The target is a bacterial glutaredoxin.

Target sequence: MAEVIIYRTQYCPYCDMAKRLFREMEVPFEEIDITHDPEARAELIQRTGGKRTVPQIFINGTSVGGFTDVQALRRSGELDTMLATQ

Starting nanobody, numbered sequentially along its chain: QVQLQESGGGLVQAGGSLRLSCAASGNLNYKYYMGWYRQAPGKEREFVASIRDDGRTKYADSVKGRFTISRDNAKNTVYLQMNSLKPEDTAVYYCAVYAILPGAGNELLDYWGQGTQVTVSS

Co-folded model of the target and the binder:
Amino acid sequence: MAEVIIYRTQYCPYCDMAKRLFREMEVPFEEIDITHDPEARAELIQRTGGKRTVPQIFINGTSVGGFTDVQALRRSGELDTMLATQ
Amino acid sequence: QVQLQESGGGLVQAGGSLRLSCAASGNLNYKYYMGWYRQAPGKEREFVASIRDDGRTKYADSVKGRFTISRDNAKNTVYLQMNSLKPEDTAVYYCAVYAILPGAGNELLDYWGQGTQVTVSS
Repeated sequence: MAEVIIYRTQYCPYCDMAKRLFREMEVPFEEIDITHDPEARAELIQRTGGKRTVPQIFINGTSVGGFTDVQALRRSGELDTMLATQ
Repeated sequence: QVQLQESGGGLVQAGGSLRLSCAASGNLNYKYYMGWYRQAPGKEREFVASIRDDGRTKYADSVKGRFTISRDNAKNTVYLQMNSLKPEDTAVYYCAVYAILPGAGNELLDYWGQGTQVTVSS
């Protein structure tokens, strides 16, 4: 089963949309709320090579980008492939 | 844009006290928190203290019990009360603001002051 992690803040429409996308696909995910967490914020920036937006989604430890990136991966079929890999 | 202005640094004898201030100007209607970092010559910048928008504080072990961070939200100002100062507290002290800019996806913004020198003599 693929590991899905969503870094998010409170009051983030694209974060909510990313969560809904994975829920509709019946894919479990972990959320990391960085609203008040400077260490998690620094970790996100480091793990993405400097990205400063939320959401940021990781699948099996790989940074796949934000909501629009995940949406594009879904349209191409690549998201299903990534989620099928262990 | 956010600008940070630090004040209150200076020269003090060991055992003495200083109070640093950091006034933030600009649009801070977003979720944010503020903190203090310090850097001695030839060393990496290190965390000193932080305060969240809900008032919760955090301190480096080296300053617990001696330093107190507080904020005045009406003035967008954070304070660092430094008591029982030691020569090893000598450093440039930097104020930082970590803000979240709302949008469809939120943007993470970091603002830093230019620093204020604190020198503690024996």

All structures and binding effects here are computed predictions, not measurements.

## Step 1: Positions 52 and 103

Problem: The binder's Arg52, in CDR2, rests against target His36, while Gly103, in CDR3, grazes target Pro13. True or false: Arg52Lys with Gly103Ser is predicted to favor binding over the incumbent, the best design so far.

Solution: False; the pair is predicted to disfavor binding. No reliable binding mode emerges, and this step cannot separate the two substitutions.

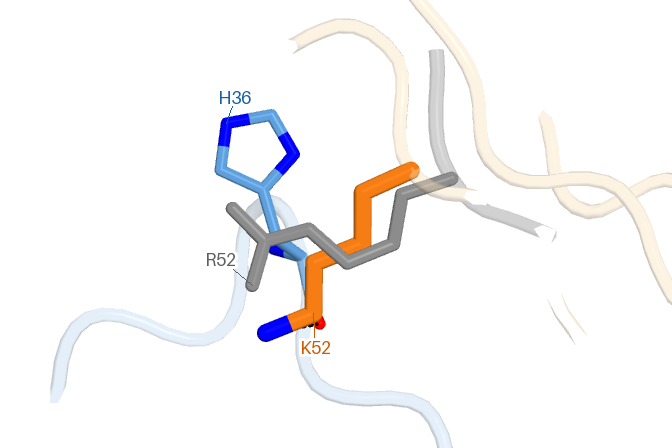
Arg52Lys beside target His36, with the old side chain gray, the new one orange and target residues blue. These views use one predicted model apiece and draw its polar contacts as dashes; the description keeps to bonds found in a majority of the models.

## Step 2: Position 52

Problem: Is the predicted effect on affinity of Arg52Lys alone, next to target His36, positive, negative, or null?

Solution: Negative, again without a dependable pose. Lysine keeps the charge, so arginine's flat guanidinium group may be what suits the histidine ring.

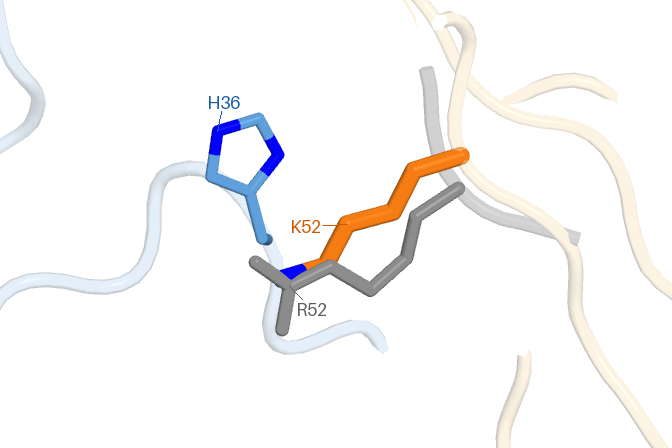
Arg52Lys and target His36.

## Step 3: Positions 98 and 104

Problem: In CDR3, Tyr98 leans on target Arg41, and Ala104 touches target Tyr14 and shares a backbone hydrogen bond with it. Rate Tyr98Phe with Ala104Arg as positive, negative, or null for predicted affinity.

Solution: Positive, most likely, and the pair becomes the incumbent. Phe98 meets both Arg41 and Pro38 on the target, while Arg104 keeps alanine's contacts. Shedding the hydroxyl may suit the nonpolar proline, but neither substitution is tested alone.

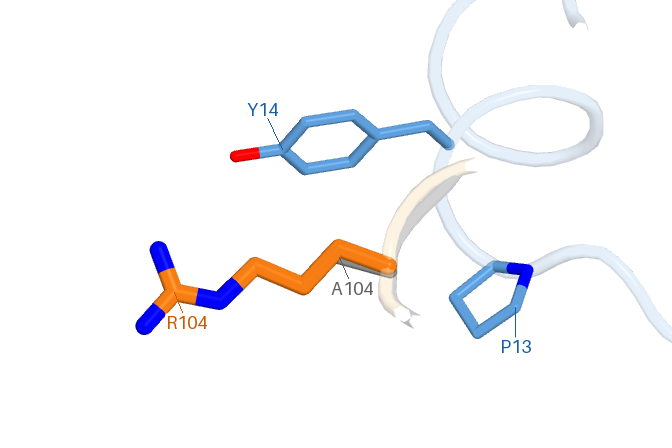
Ala104Arg near target Pro13 and Tyr14.

## Step 4: Position 33

Problem: Tyr33, in CDR1, now contacts target His36 and Pro38. True or false: Tyr33Leu is expected to favor binding relative to the incumbent.

Solution: True, and it is carried forward. Leu33 touches only Pro38, so added contact does not explain the gain. A smaller nonpolar side chain may simply fit the proline better.

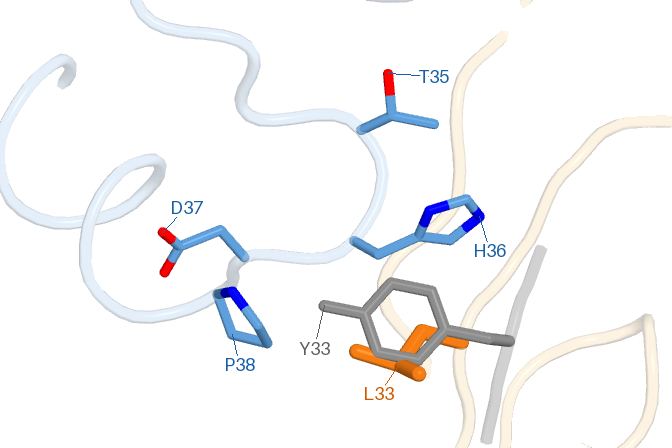
Tyr33Leu beside target His36 and Pro38.

## Step 5: Positions 100 and 104

Problem: In CDR3, Ile100 lies against target Thr9 and Thr35, and Arg104 has side-chain and backbone contacts with target Tyr14. Is the modelled effect of Ile100Thr with Arg104Ile on affinity positive, negative, or null?

Solution: Negative. Thr100 keeps Thr9 but trades Thr35 for a hydrogen bond to target Arg41, and Ile104 touches Tyr14 without the backbone bond. The binder also loses Leu109's backbone bond to Arg41 and Asp110's salt bridge to target Arg52, suggesting that the loop shifts.

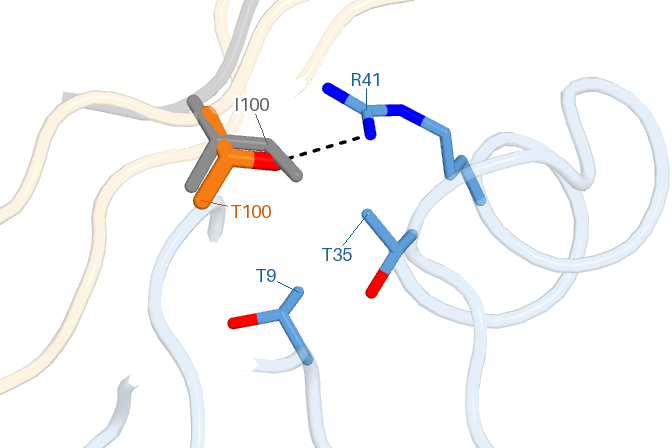
Ile100Thr among target Thr9, Thr35 and Arg41.

## Step 6: Position 108

Problem: Leu108, in CDR3, nestles among target Ile34, Arg41 and Arg52, with backbone bonding to the last. Rate Leu108Arg as positive, negative, or null for computed affinity.

Solution: Strongly negative, most likely. The complex cannot be modelled with confidence. A positive charge probably fares badly between two target arginines, where leucine supplies nonpolar contact.

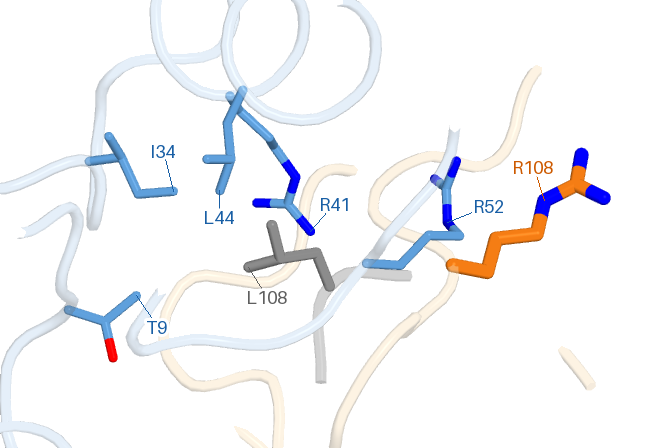
Leu108Arg laid onto the incumbent's pose, near target Ile34, Arg41 and Arg52.

## Step 7: Position 98

Problem: Phe98, in CDR3, covers the target's helical Pro38 and Arg41. True or false: Phe98Arg is predicted to favor binding.

Solution: False; predicted binding is far worse, with no trustworthy pose. Arginine likely gives up the ring's packing while bringing a like charge close to Arg41.

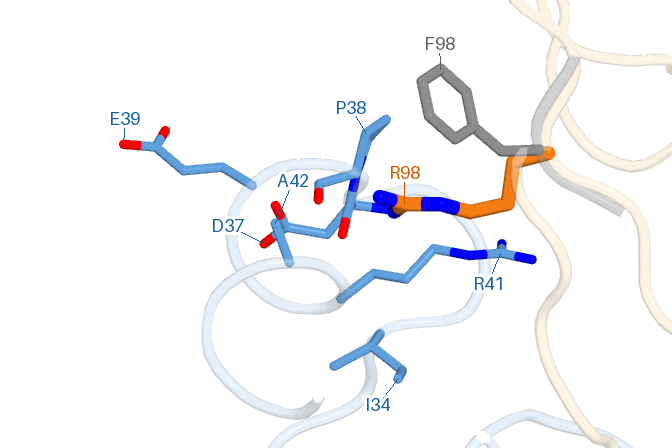
Phe98Arg overlaid on the incumbent's pose, by target Pro38 and Arg41.

## Step 8: Position 104

Problem: Arg104, in CDR3, touches target Tyr14 and bonds to its backbone. Is the expected effect of Arg104Phe on affinity positive, negative, or null?

Solution: Null, or nearly so, and Arg104 stays. Phenylalanine makes the same contacts, suggesting that the backbone matters more here than charge or aromaticity.

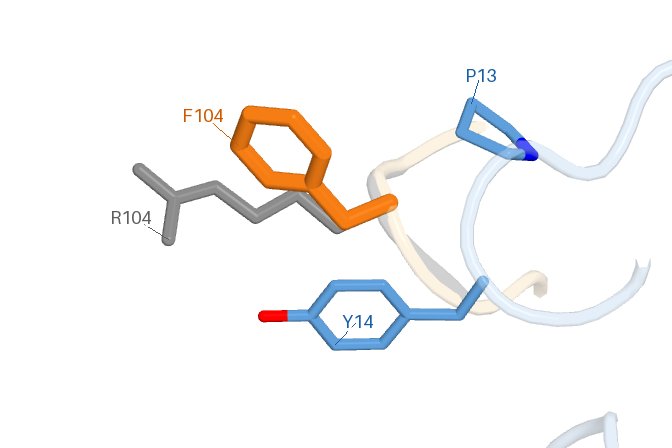
Arg104Phe near target Pro13 and Tyr14.

## Step 9: Positions 105 and 108

Problem: In CDR3, Gly105 brushes target Cys12, Tyr14 and Val54, while Leu108 sits among target Ile34, Arg41 and Arg52. Rate Gly105Arg with Leu108Arg as positive, negative, or null for predicted affinity.

Solution: Strongly negative, most likely, with the binder's placement uncertain. Leu108Arg does similar damage alone, so the effect of Gly105Arg remains unknown.

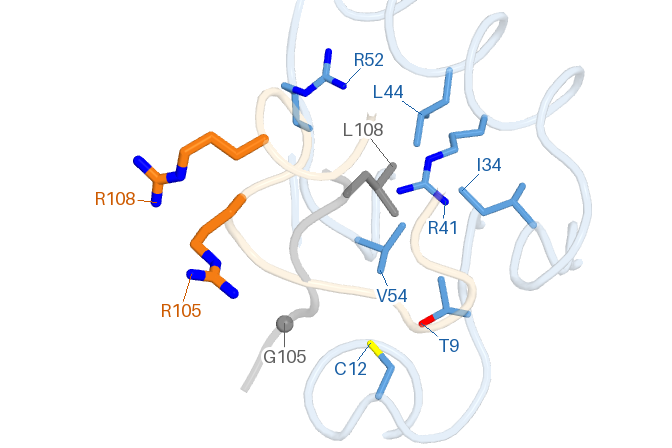
Gly105Arg and Leu108Arg laid onto the incumbent's pose, near target Cys12, Ile34, Arg41, Arg52 and Val54.

## Step 10: Positions 52 and 110

Problem: The binder's Arg52 contacts target His36, and Asp110, in CDR3, forms salt bridges with target Arg41 and Arg52. True or false: Arg52Ile with Asp110Gln is modelled to favor binding.

Solution: False; the pair is predicted to weaken binding greatly, and no credible pose results. Neutral glutamine cannot form salt bridges, a plausible cause, although Arg52Ile may contribute.

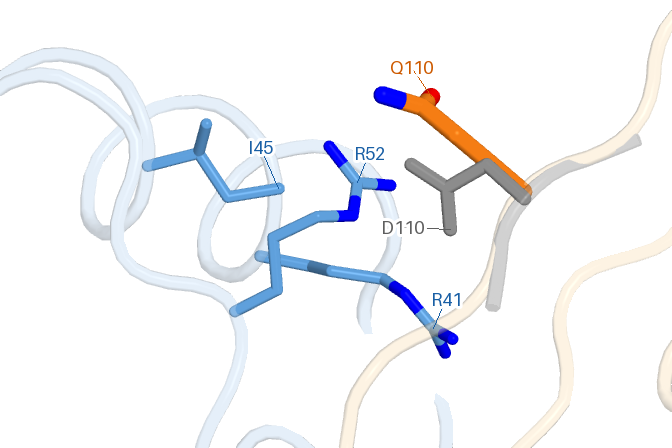
Asp110Gln overlaid on the incumbent's pose, beside target Arg41, Ile45 and Arg52.

## Step 11: Position 52

Problem: CDR2 meets target His36 through the binder's Arg52. Is the computed effect of Arg52Asn on affinity positive, negative, or null?

Solution: Negative. Asn52 still touches His36, and the binder's Leu33 now does too, so a missing contact is not the explanation. As with lysine, the replacement may cover the ring less well than guanidinium does.

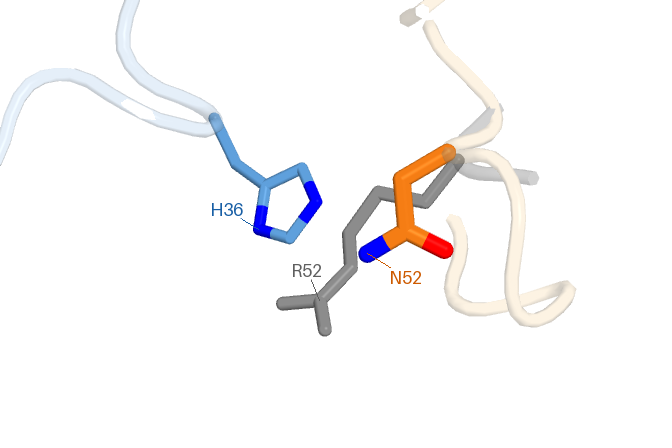
Arg52Asn and target His36.

## Step 12: Positions 52 and 108

Problem: The binder's Arg52 rests on target His36, and Leu108 lies among target Ile34, Arg41 and Arg52. Rate Arg52Leu with Leu108Phe as positive, negative, or null for expected affinity.

Solution: Strongly negative, most likely. Leu52 keeps His36, joined by the binder's Leu33. Phe108 adds target Leu44, Ile45 and Thr53, and the binder's Glu107 also reaches Thr53. Yet the binder's Phe98 and Leu109 both lose their hold on target Arg41. The larger ring may displace that arginine, though the two substitutions are confounded.

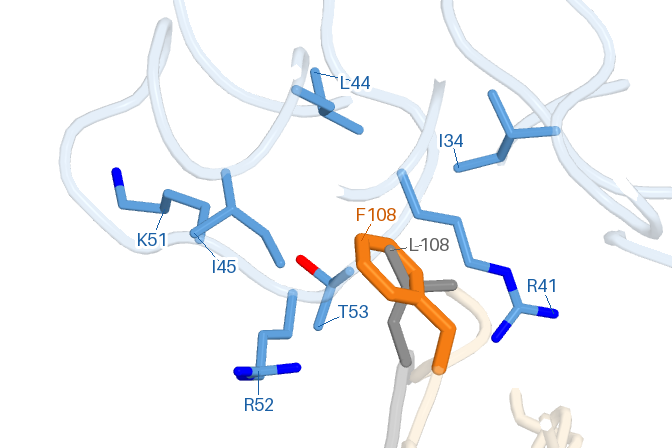
Leu108Phe among target Ile34, Arg41, Leu44, Ile45, Arg52 and Thr53.

## Step 13: Position 106

Problem: Asn106, in CDR3, hydrogen-bonds to target Thr9 and the backbones of Gln10 and Tyr11, touches Cys12, and pairs its own backbone with Val54. True or false: Asn106Leu is predicted to favor binding.

Solution: False; computed binding falls sharply and the pose becomes unreliable. Leucine is similar in size but lacks the amide, probably leaving polar groups in this target loop without partners.

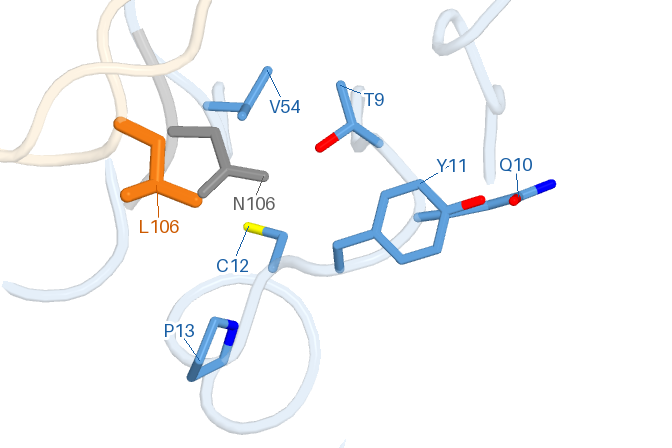
Asn106Leu near target Thr9, Gln10, Tyr11, Cys12 and Val54.

## Step 14: Positions 98 and 110

Problem: In CDR3, Phe98 contacts target Pro38 and Arg41, while Asp110 pairs with target Arg41 and Arg52. Is the predicted effect of Phe98Met with Asp110Asn on affinity positive, negative, or null?

Solution: Strongly negative, and no convincing complex forms in the model. Arg41 would lose both an aromatic neighbor and a countercharge, and either loss could be responsible.

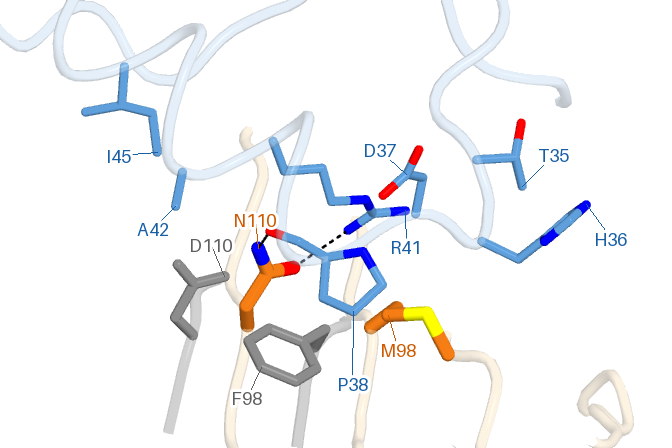
Phe98Met and Asp110Asn around target Pro38, Arg41 and Ile45.

## Step 15: Positions 104 and 107

Problem: In CDR3, Arg104 touches and backbone-bonds to target Tyr14, while Glu107 only skims target Arg52 and Thr53. Rate Arg104Pro with Glu107Lys as positive, negative, or null for modelled affinity.

Solution: Positive, most likely, and both join the incumbent. Pro104 keeps both Tyr14 contacts, presumably bonding through its carbonyl, and Lys107 stays peripheral. The contacts do not explain the gain. Proline might stiffen the loop helpfully, but neither substitution is isolated.

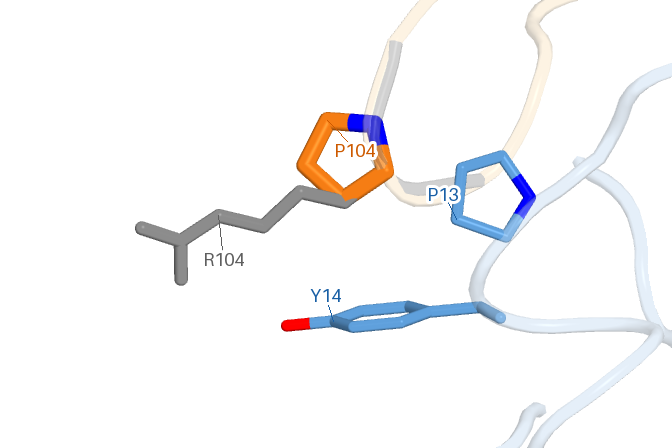
Arg104Pro near target Pro13 and Tyr14.

## Step 16: Positions 100 and 110

Problem: Ile100 contacts target Thr9 and Thr35, and Asp110 bridges target Arg41 and Arg52. True or false: the CDR3 pair Ile100Thr and Asp110Gln is expected to favor binding over the new incumbent.

Solution: False; it is predicted to disfavor binding heavily, leaving the pose in doubt. Both substitutions appear in earlier losing pairs, and lost charge and reduced nonpolar contact may each play a part.

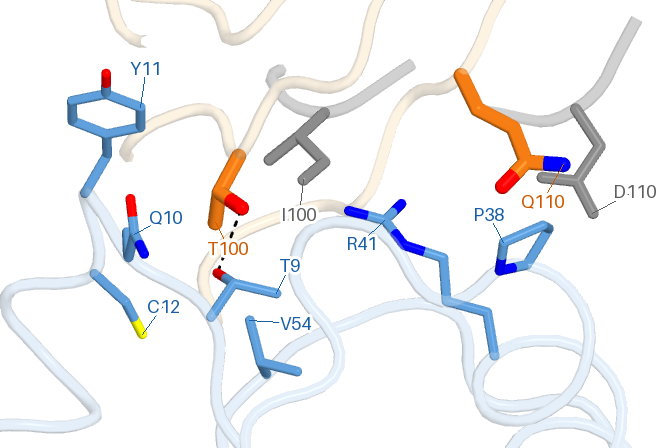
Ile100Thr and Asp110Gln, with target Thr9, Tyr11, Pro38 and Arg41 among the residues drawn.

## Step 17: Positions 100 and 109

Problem: In CDR3, Ile100 sits on target Thr9 and Thr35, and Leu109's backbone bonds to target Arg41. Is the computed effect of Ile100Val with Leu109Phe on affinity positive, negative, or null?

Solution: Negative. Both positions keep their contacts, and the binder's Asp53 even gains a hydrogen bond to target His36. The contacts leave the decline unexplained, though valine may fill the space less fully.

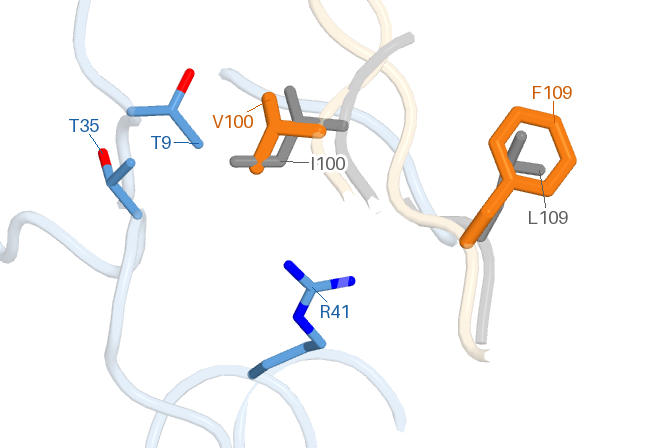
Ile100Val and Leu109Phe near target Thr9, Thr35 and Arg41.

## Step 18: Position 108

Problem: Leu108, in CDR3, fits against target Ile34, Arg41 and Arg52, pairing backbones with the last. Rate Leu108Tyr as positive, negative, or null for predicted affinity.

Solution: Strongly negative, most likely. Tyr108 adds target Leu44, Ile45, Thr53 and Val54 and a hydrogen bond to the Lys51 backbone, while the binder's Lys107 settles against target Arg52 and Thr53. However, the binder's Phe98 and Leu109 lose target Arg41, and Asp110 loses its bridge to target Arg52. As with phenylalanine, the extra bulk seems to disrupt more valuable neighboring contacts.

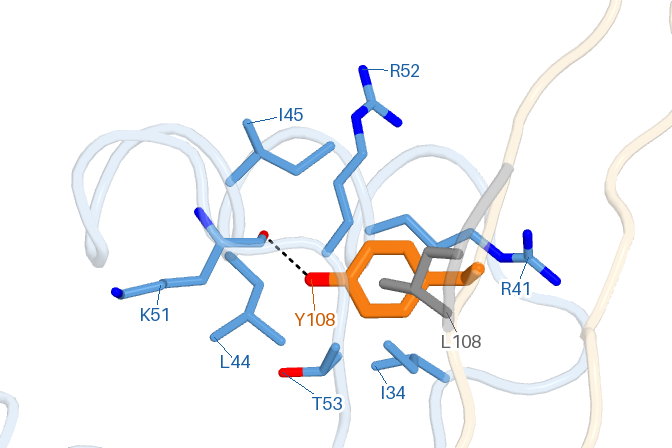
Leu108Tyr among target Ile34, Arg41, Leu44, Ile45, Lys51, Arg52 and Thr53.

## What the predictions favor

The best design comes from step 15 and carries Tyr33Leu, Tyr98Phe, Ala104Pro and Glu107Lys. It is predicted to bind far better than the starting nanobody, with a confidently modelled interface.

Final sequence: QVQLQESGGGLVQAGGSLRLSCAASGNLNYKYLMGWYRQAPGKEREFVASIRDDGRTKYADSVKGRFTISRDNAKNTVYLQMNSLKPEDTAVYYCAVFAILPGPGNKLLDYWGQGTQVTVSS

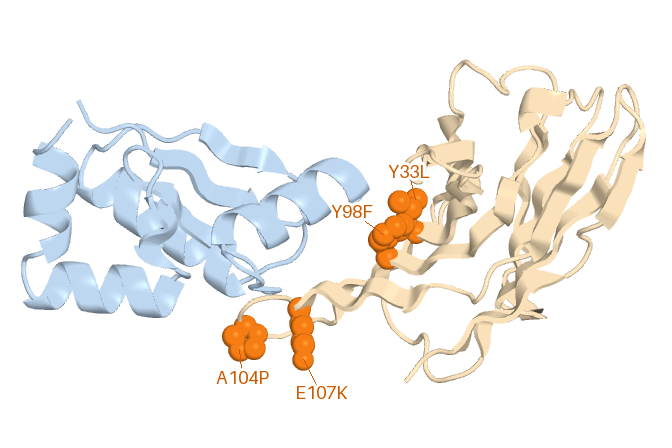
The final complex, with the target pale blue, the binder pale orange and side chains that differ from the start as orange spheres.

CDR3 carries most of the interface. Around target Arg41 and Arg52, the predictions favor a ring at binder position 98, a compact leucine at 108 and a negative charge at 110, supported by backbone bonds from Ala99 and Leu109 to Arg41. The target's Thr9 loop calls for asparagine's amide at 106 and probably isoleucine at 100, although Ile100 and Asp110 are only ever replaced in pairs.

Position 104 accepts varied side chains, provided its backbone still bonds to target Tyr14. Outside CDR3, leucine at 33 suits target Pro38, and arginine at 52 suits target His36, to which it also hydrogen-bonds in the final model.

The predictions argue against arginine at 98 or 108, aromatic bulk at 108, and removing the amide at 106 or the charge at 110. Above all, they disfavor gaining new contacts at the expense of those around target Arg41.